The binder covers a patch of its target, the protein with UniProt accession A8XHQ1, where a helix lies beside a set of β-strands and their connecting loops. The surface mixes nonpolar side chains with acidic and basic ones.

Target sequence: MVQIWQMEPYPCGDPRLPHHLFPPKKITPDELSKRTGTLYWKLDTLDQVALAKRLTTLKLEHNFKKEDIFTLDAETTANFDDKIEELFEESSVPFEQARMIIEGSAYYDVEDKNGQWVRIFCEYGDLILIPSNTCFRFTTTPKNFVKMRRFYKEEEGN

The binder is an 87-residue miniprotein that starts as: SKTYRIEIVIEFDSPLEALMKAQLFLYKLVELQRKHGITIMVEIRTTENGKIEYTWEIEGVSEEVAREIAELIREYFPDAKVTIRKE

A model of the two together, with the target as the first chain:
């Protein structure tokens, strides 16, 4: 269902290409969690009650008090190429983060305990939670478009 | 031209009600964003009275889009506190 794969060790060229091994090595959500602590859910946005219950639980358990709508679109985003380059820089933060894709697609890369990278192909209805102090990277797919809900803890701004 | 910033403050008695109504409104705003390129941010806090307060900030709004958002607010949150200012 969700596509998660082992990245090639030295990806060259455009980060928005798949960069999987040959042949591809697929990763399950359970393996993703064991290797990186990253959690995954597929949310049914047509079931508003189930969605509301899932997000309410997530926000309460993780103390998420803020959210925004984040959009990257090569057709409308000012300085798109610079933003994509910046967002693909390896990053780590001392707090957990959750992202829900509501339109388009993106890649989230997460580094495991052995320094190997896995790539998550995030599409409509996908929700991921990246734990604190986990190295990650972000880019779009070649479609150059993603819209997502980003969830934050209140005290990160305080 | 001219763009505007809209702030909308809404209180709810329960977290589930808040999330349900906020999600419906948000997805309507996303339709407008697809057409017009607006920026949407939501902040949620618990008030001292134990109610759930949503603060919406919508930026990059043209006069035409501001009228559409006003209609949506009237539909979804008739008692909301709305502030509109020119950017």
């Amino acid at each position: 269902m969700v596509q998660i794969w082992q990245m090639e060790p030295y990806p060259c060229g455009d980060p928005r290409l798949p960069h999987h091994l040959f042949p591809p090595k697929k990763i399950t959500p359970d393996e993703l969690s064991k290797r990186t602590g990253t959690l995954y859910w597929k949310l049914d946005t047509l079931d508003q009650v189930a969605l509301a219950k899932r997000l309410t639980t997530l926000k309460l358990e993780h103390n998420f008090k803020k959210e925004d709508i984040f959009t990257l679109d090569a057709e409308t985003t000012a300085n798109f190429d610079d933003k994509i380059e910046e967002l693909f820089e390896e990053s780590s933060v001392p707090f957990e983060q959750a992202r829900m894709i509501i339109e388009g697609s993106a890649y989230y890369d997460v580094e495991d305990k052995n320094g190997q990278w896995v790539r998550i192909f995030c599409e409509y209805g996908d929700l991921i939670l990246i734990p604190s102090n986990t190295c990650f990277r972000f880019t779009t797919t070649p479609k150059n478009f993603v819209k997502m809900r980003r969830f934050y803890k209140e005290e990160e701004g305080n | 031209s001219k763009t505007y910033r809209i702030e909308i403050v809404i209180e709810f008695d329960s977290p589930l009600e808040a999330l349900m109504k906020a999600q419906l409104f948000l997805y309507k705003l996303v339709e407008l964003q697809r057409k017009h390129g607006i920026t949407i941010m939501v902040e949620i806090r618990t008030t001292e009275n134990g109610k759930i307060e949503y603060t919406w900030e919508i930026e990059g709004v043209s006069e035409e889009v501001a009228r559409e958002i006003a209609e949506l607010i009237r539909e979804y949150f008739p008692d909301a506190k709305v502030t509109i200012r020119k950017e």

Nothing here has been assayed, and all structures and effects on binding are a model's predictions. Each candidate is made from, and compared with, the best design so far, called the reference.

The first candidate combines Y27→M in the binder's first helix with I40→Q in its second strand. Predicted affinity falls. Neither this candidate nor the starting design can be placed reliably on the target, so contacts cannot explain the result. The start remains the reference.

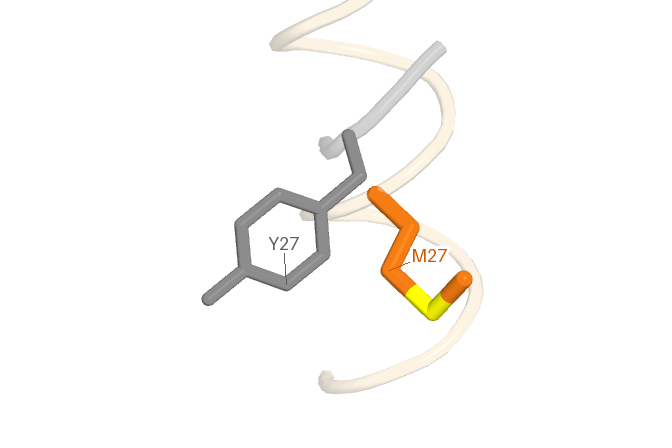
Y27→M, with the old binder laid onto the new pose, the old side chain gray and the new one orange; target residues, blue in close-ups, are too distant to appear. Here and below, any dashes link polar atoms that lie close in one sampled model; a bond that most other predictions lack is treated as absent in the text.

The edit M41→Y puts an aromatic ring on the second strand, and predicted affinity is essentially unchanged. The binding geometry is still uncertain, and the edit is not kept.

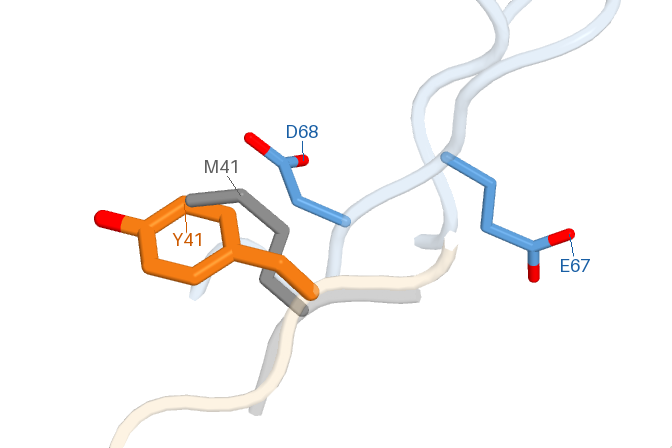
M41→Y beside target E67 and D68.

Next come I40→W and I44→W, both on that strand. Predicted affinity rises sharply, and the model now settles on a credible pose. Binder W40 lies against target E67, D68 and I69, while binder W44 rests on target F64 and K65 and hydrogen-bonds to the F64 backbone. Their main chains also bond to those of target I69 and K65, respectively, as in paired β-strands. The broad indole rings probably help hold this pairing in place, though their separate shares are unknown. This candidate becomes the reference.

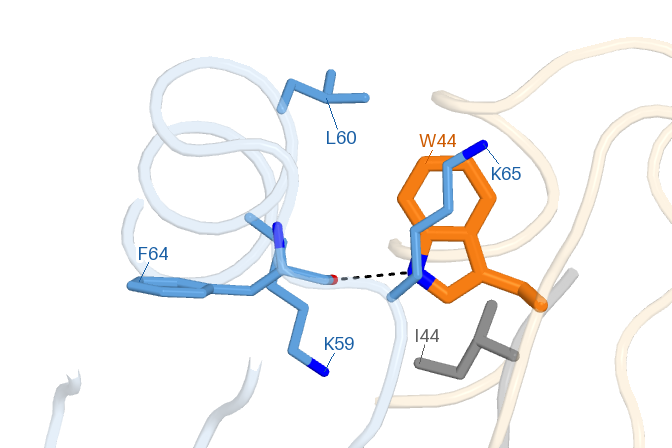
I44→W among target K59, L60, F64 and K65.

With M20→W, in the first helix, predicted affinity falls steeply. Binder M20 fits against A52, K53 and T56 of the target helix. Tryptophan trades T56 for target V49, and binder L24 loses its packing against target Q48. A large, rigid ring may be hard to accommodate where the helices meet. The methionine stays.

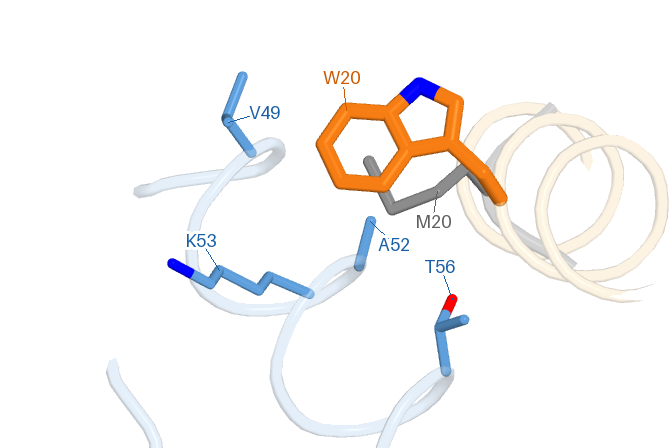
M20→W facing target V49, A52, K53 and T56.

Further along the helix, L26→F brings a large fall in predicted affinity. The leucine only grazes target R149, whereas phenylalanine presses against both R149 and target E67. Elsewhere, binder L19 leaves target K59 and L60 for A52, and binder M20 loses target K53. The ring seems to gain its contacts by displacing the helix, and the edit is dropped.

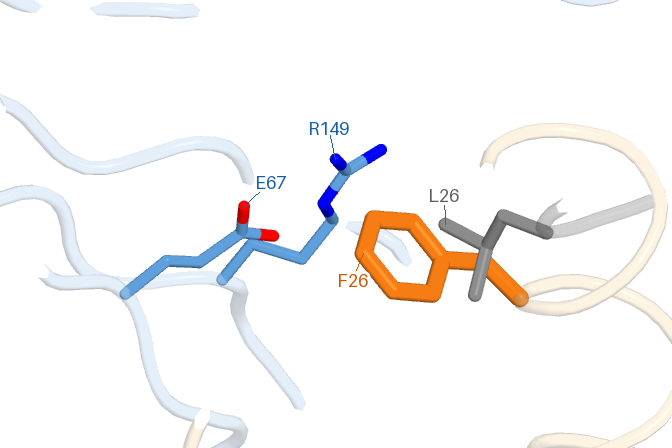
L26→F near target E67 and R149.

The following candidate carries M20→Y. Predicted affinity falls, though less than with tryptophan. Tyrosine keeps target A52 and K53 but meets T56 through a backbone hydrogen bond in place of packing, and binder L24 again loses its packing on target Q48. The two results suggest that aromatic bulk suits this position poorly. The reference is unchanged.

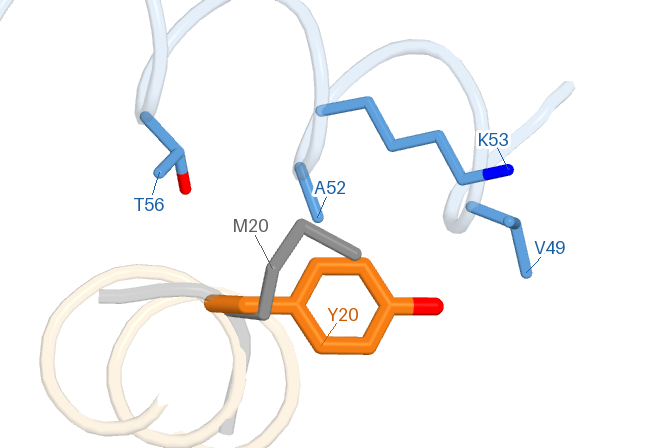
M20→Y with target V49, A52, K53 and T56.

When the edit is L26→M, predicted affinity rises. Methionine lies against target R149, which leucine hardly reached. Hydrogen bonds also appear from the binder's L19 backbone to target T56, from binder Y27 to the target's T45 backbone, and from binder W40 to target E67, the last replacing a packing contact. A flexible, unbranched chain can plausibly follow the arginine without disturbing the helix as phenylalanine seems to. M26 joins the two tryptophans in the reference.

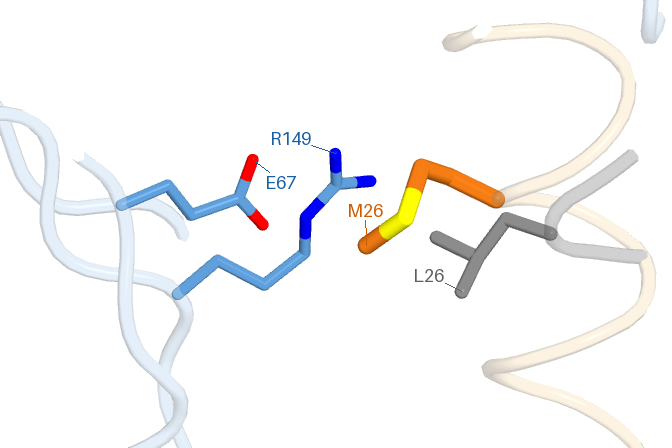
L26→M alongside target E67 and R149.

Another candidate joins M20→D and Q23→Y in the helix with M41→G in the strand. Predicted affinity falls a long way, and no dependable pose remains. In the reference, binder Q23 touches target A52, L55 and K59 and hydrogen-bonds to R149, while binder M41 only brushes target E67 and D68. A charge between the helices, a crowding ring or a strand loosened by glycine could each do harm, but their effects cannot be separated. None is kept.

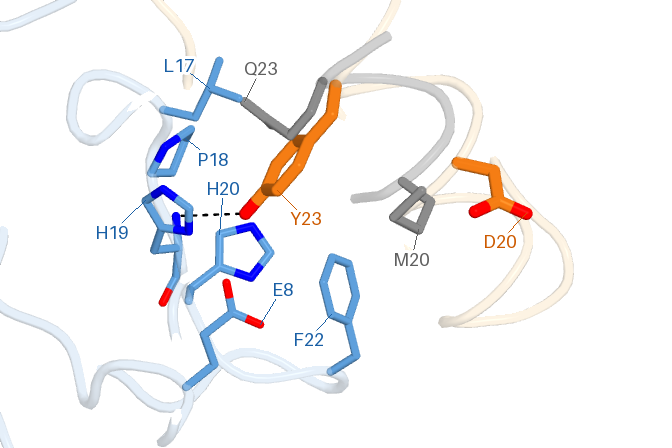
Q23→Y and M20→D, with the old binder laid onto the new pose, near target E8, L17, P18, H19, H20 and F22.

The helix edits Q23→E and M26→K together leave predicted affinity about level. Binder E23 forms salt bridges with target K59 and R149, though it sits near the like charge of target E67. Binder K26 is its mirror image, bridging to E67 but lying near K59 and R149, and it gives up methionine's packing. Gains and costs may cancel on this patch of mixed charge, and the reference stands.

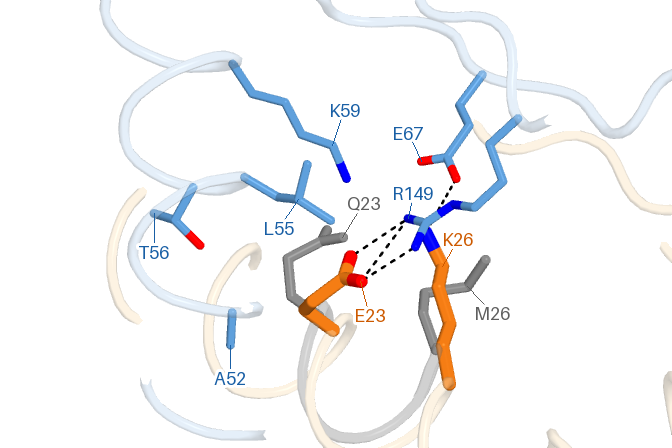
Q23→E and M26→K amid target residues including K59, E67 and R149.

Pairing Y27→T in the helix with W40→H in the strand makes predicted affinity fall. Binder Y27 reaches target Q48, L51 and the T45 backbone; threonine exchanges these for a hydrogen bond to target R149. Histidine contacts target D68 and F70 but loses tryptophan's hold on E67, I69 and R149, including the main-chain bond to I69. Either smaller side chain could account for the loss, and both edits are set aside.

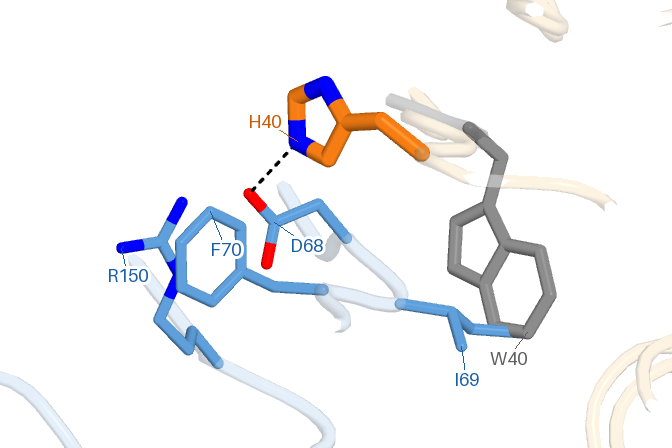
W40→H, with the old binder laid onto the new pose, beside target D68, I69, F70 and R150.

The next candidate makes three helix edits, Q23→E, K28→Q and Q33→A. Predicted affinity rises. Binder E23 again bridges to target K59 and R149, this time with M26 intact. Binder position 28 only skims target Q48 before and after. Alanine gives up Q33's packing on target I69 and K147, but its backbone hydrogen-bonds to K147. Binder Y27, V30 and R34 also gain packing against target T45, I102 and Y124, respectively. The salt bridges are a plausible contributor, but no candidate tests Q23→E alone. All three edits enter the reference.

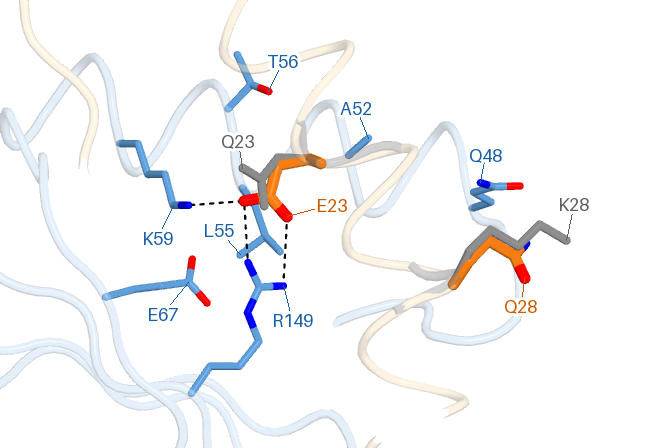
Q23→E and K28→Q with target residues including Q48, K59, E67 and R149.

With M20→T, L24→S and E31→M, all in the first helix, predicted affinity holds roughly steady. Threonine keeps only a faint contact with target T56. Serine retains the backbone hydrogen bond to target Q48 but loses leucine's packing on Q48, V49 and A52, and binder position 31 stays at the fringe of target Y124. The contacts do not explain why the lost packing costs so little. The edits are not carried forward.

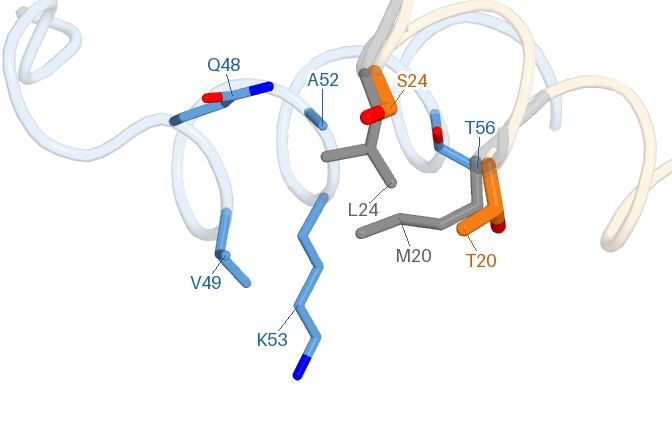
L24→S and M20→T opposite target Q48, V49, A52, K53 and T56.

Back on the strand, V42→Y causes predicted affinity to fall. Valine rests on target E67 and pairs with it backbone to backbone. Tyrosine spreads across target K66, E67 and D68 but loses that hydrogen bond, while binder L19 and M20 lose their backbone bonds to target T56. The ring may shift how the binder sits, and the reference keeps valine.

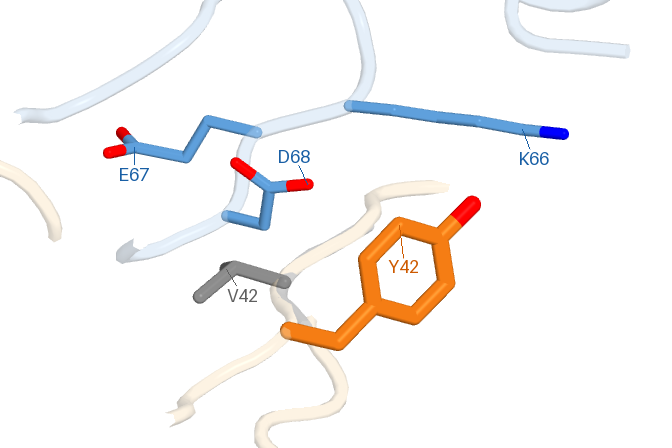
V42→Y, with the old binder laid onto the new pose, next to target K66, E67 and D68.

Combining L24→T in the helix with V42→R in the strand yields no appreciable change in predicted affinity. Threonine scarcely reaches target A52, and arginine makes only glancing contact with target E67 and D68. The backbone bonds lost with V42→Y are lost here too, so their loss alone is unlikely to explain that fall. Arginine's flexibility, or its charge near the target's acidic residues, may make it easier to accommodate. Neither edit is adopted.

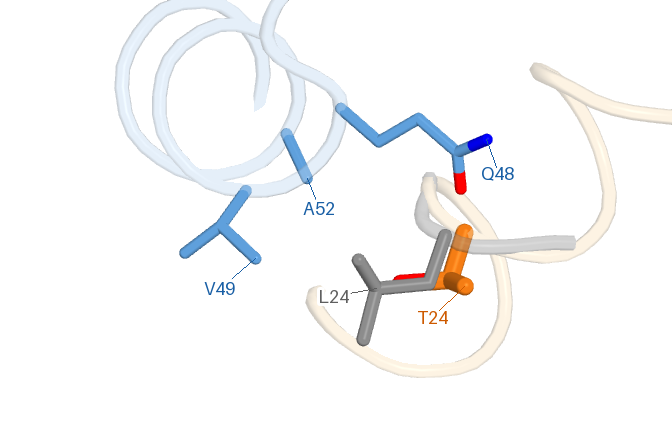
L24→T near target Q48, V49 and A52.

The best design overall carries Q23→E, L26→M, K28→Q, Q33→A, I40→W and I44→W. Its predicted affinity is far above that of the start, and its interface is modelled with confidence.

Final sequence: SKTYRIEIVIEFDSPLEALMKAELFMYQLVELARKHGITWMVEWRTTENGKIEYTWEIEGVSEEVAREIAELIREYFPDAKVTIRKE

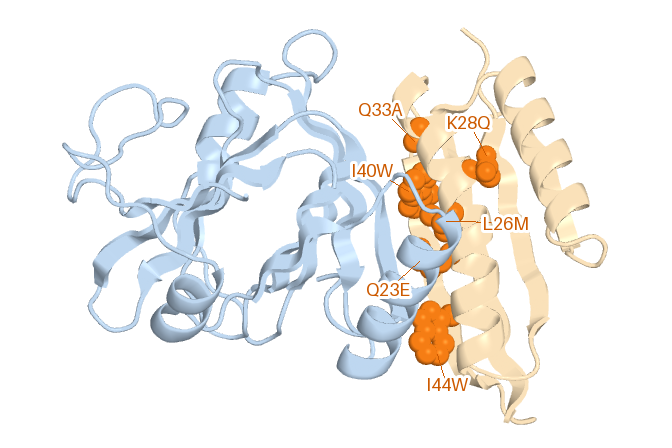
The final complex, with the target pale blue, the binder pale orange and the side chains that differ from the start as orange spheres.

Against this target, the predictions favor a binder that pairs a strand with target K65 to I69 and lays a helix along the target's own. On the binder strand, they favor tryptophans at 40 and 44, introduced together, with valine at 42 keeping the backbones paired between them. On the binder helix, they favor flexible methionine at 26 against target R149. They also support, from combined edits only, glutamate at 23 between target K59 and R149, accompanied by Q28 and A33, and tyrosine at 27 reaching target T45, Q48 and L51.

Binder L19, M20 and L24 provide nonpolar contact with the target helix, although small hydroxyl-bearing residues at 20 and 24 are tolerated in the combinations tried. The clearest things to avoid are aromatic rings at binder positions 20, 26 and 42, where each one tested lowers predicted affinity, even when it touches more of the target.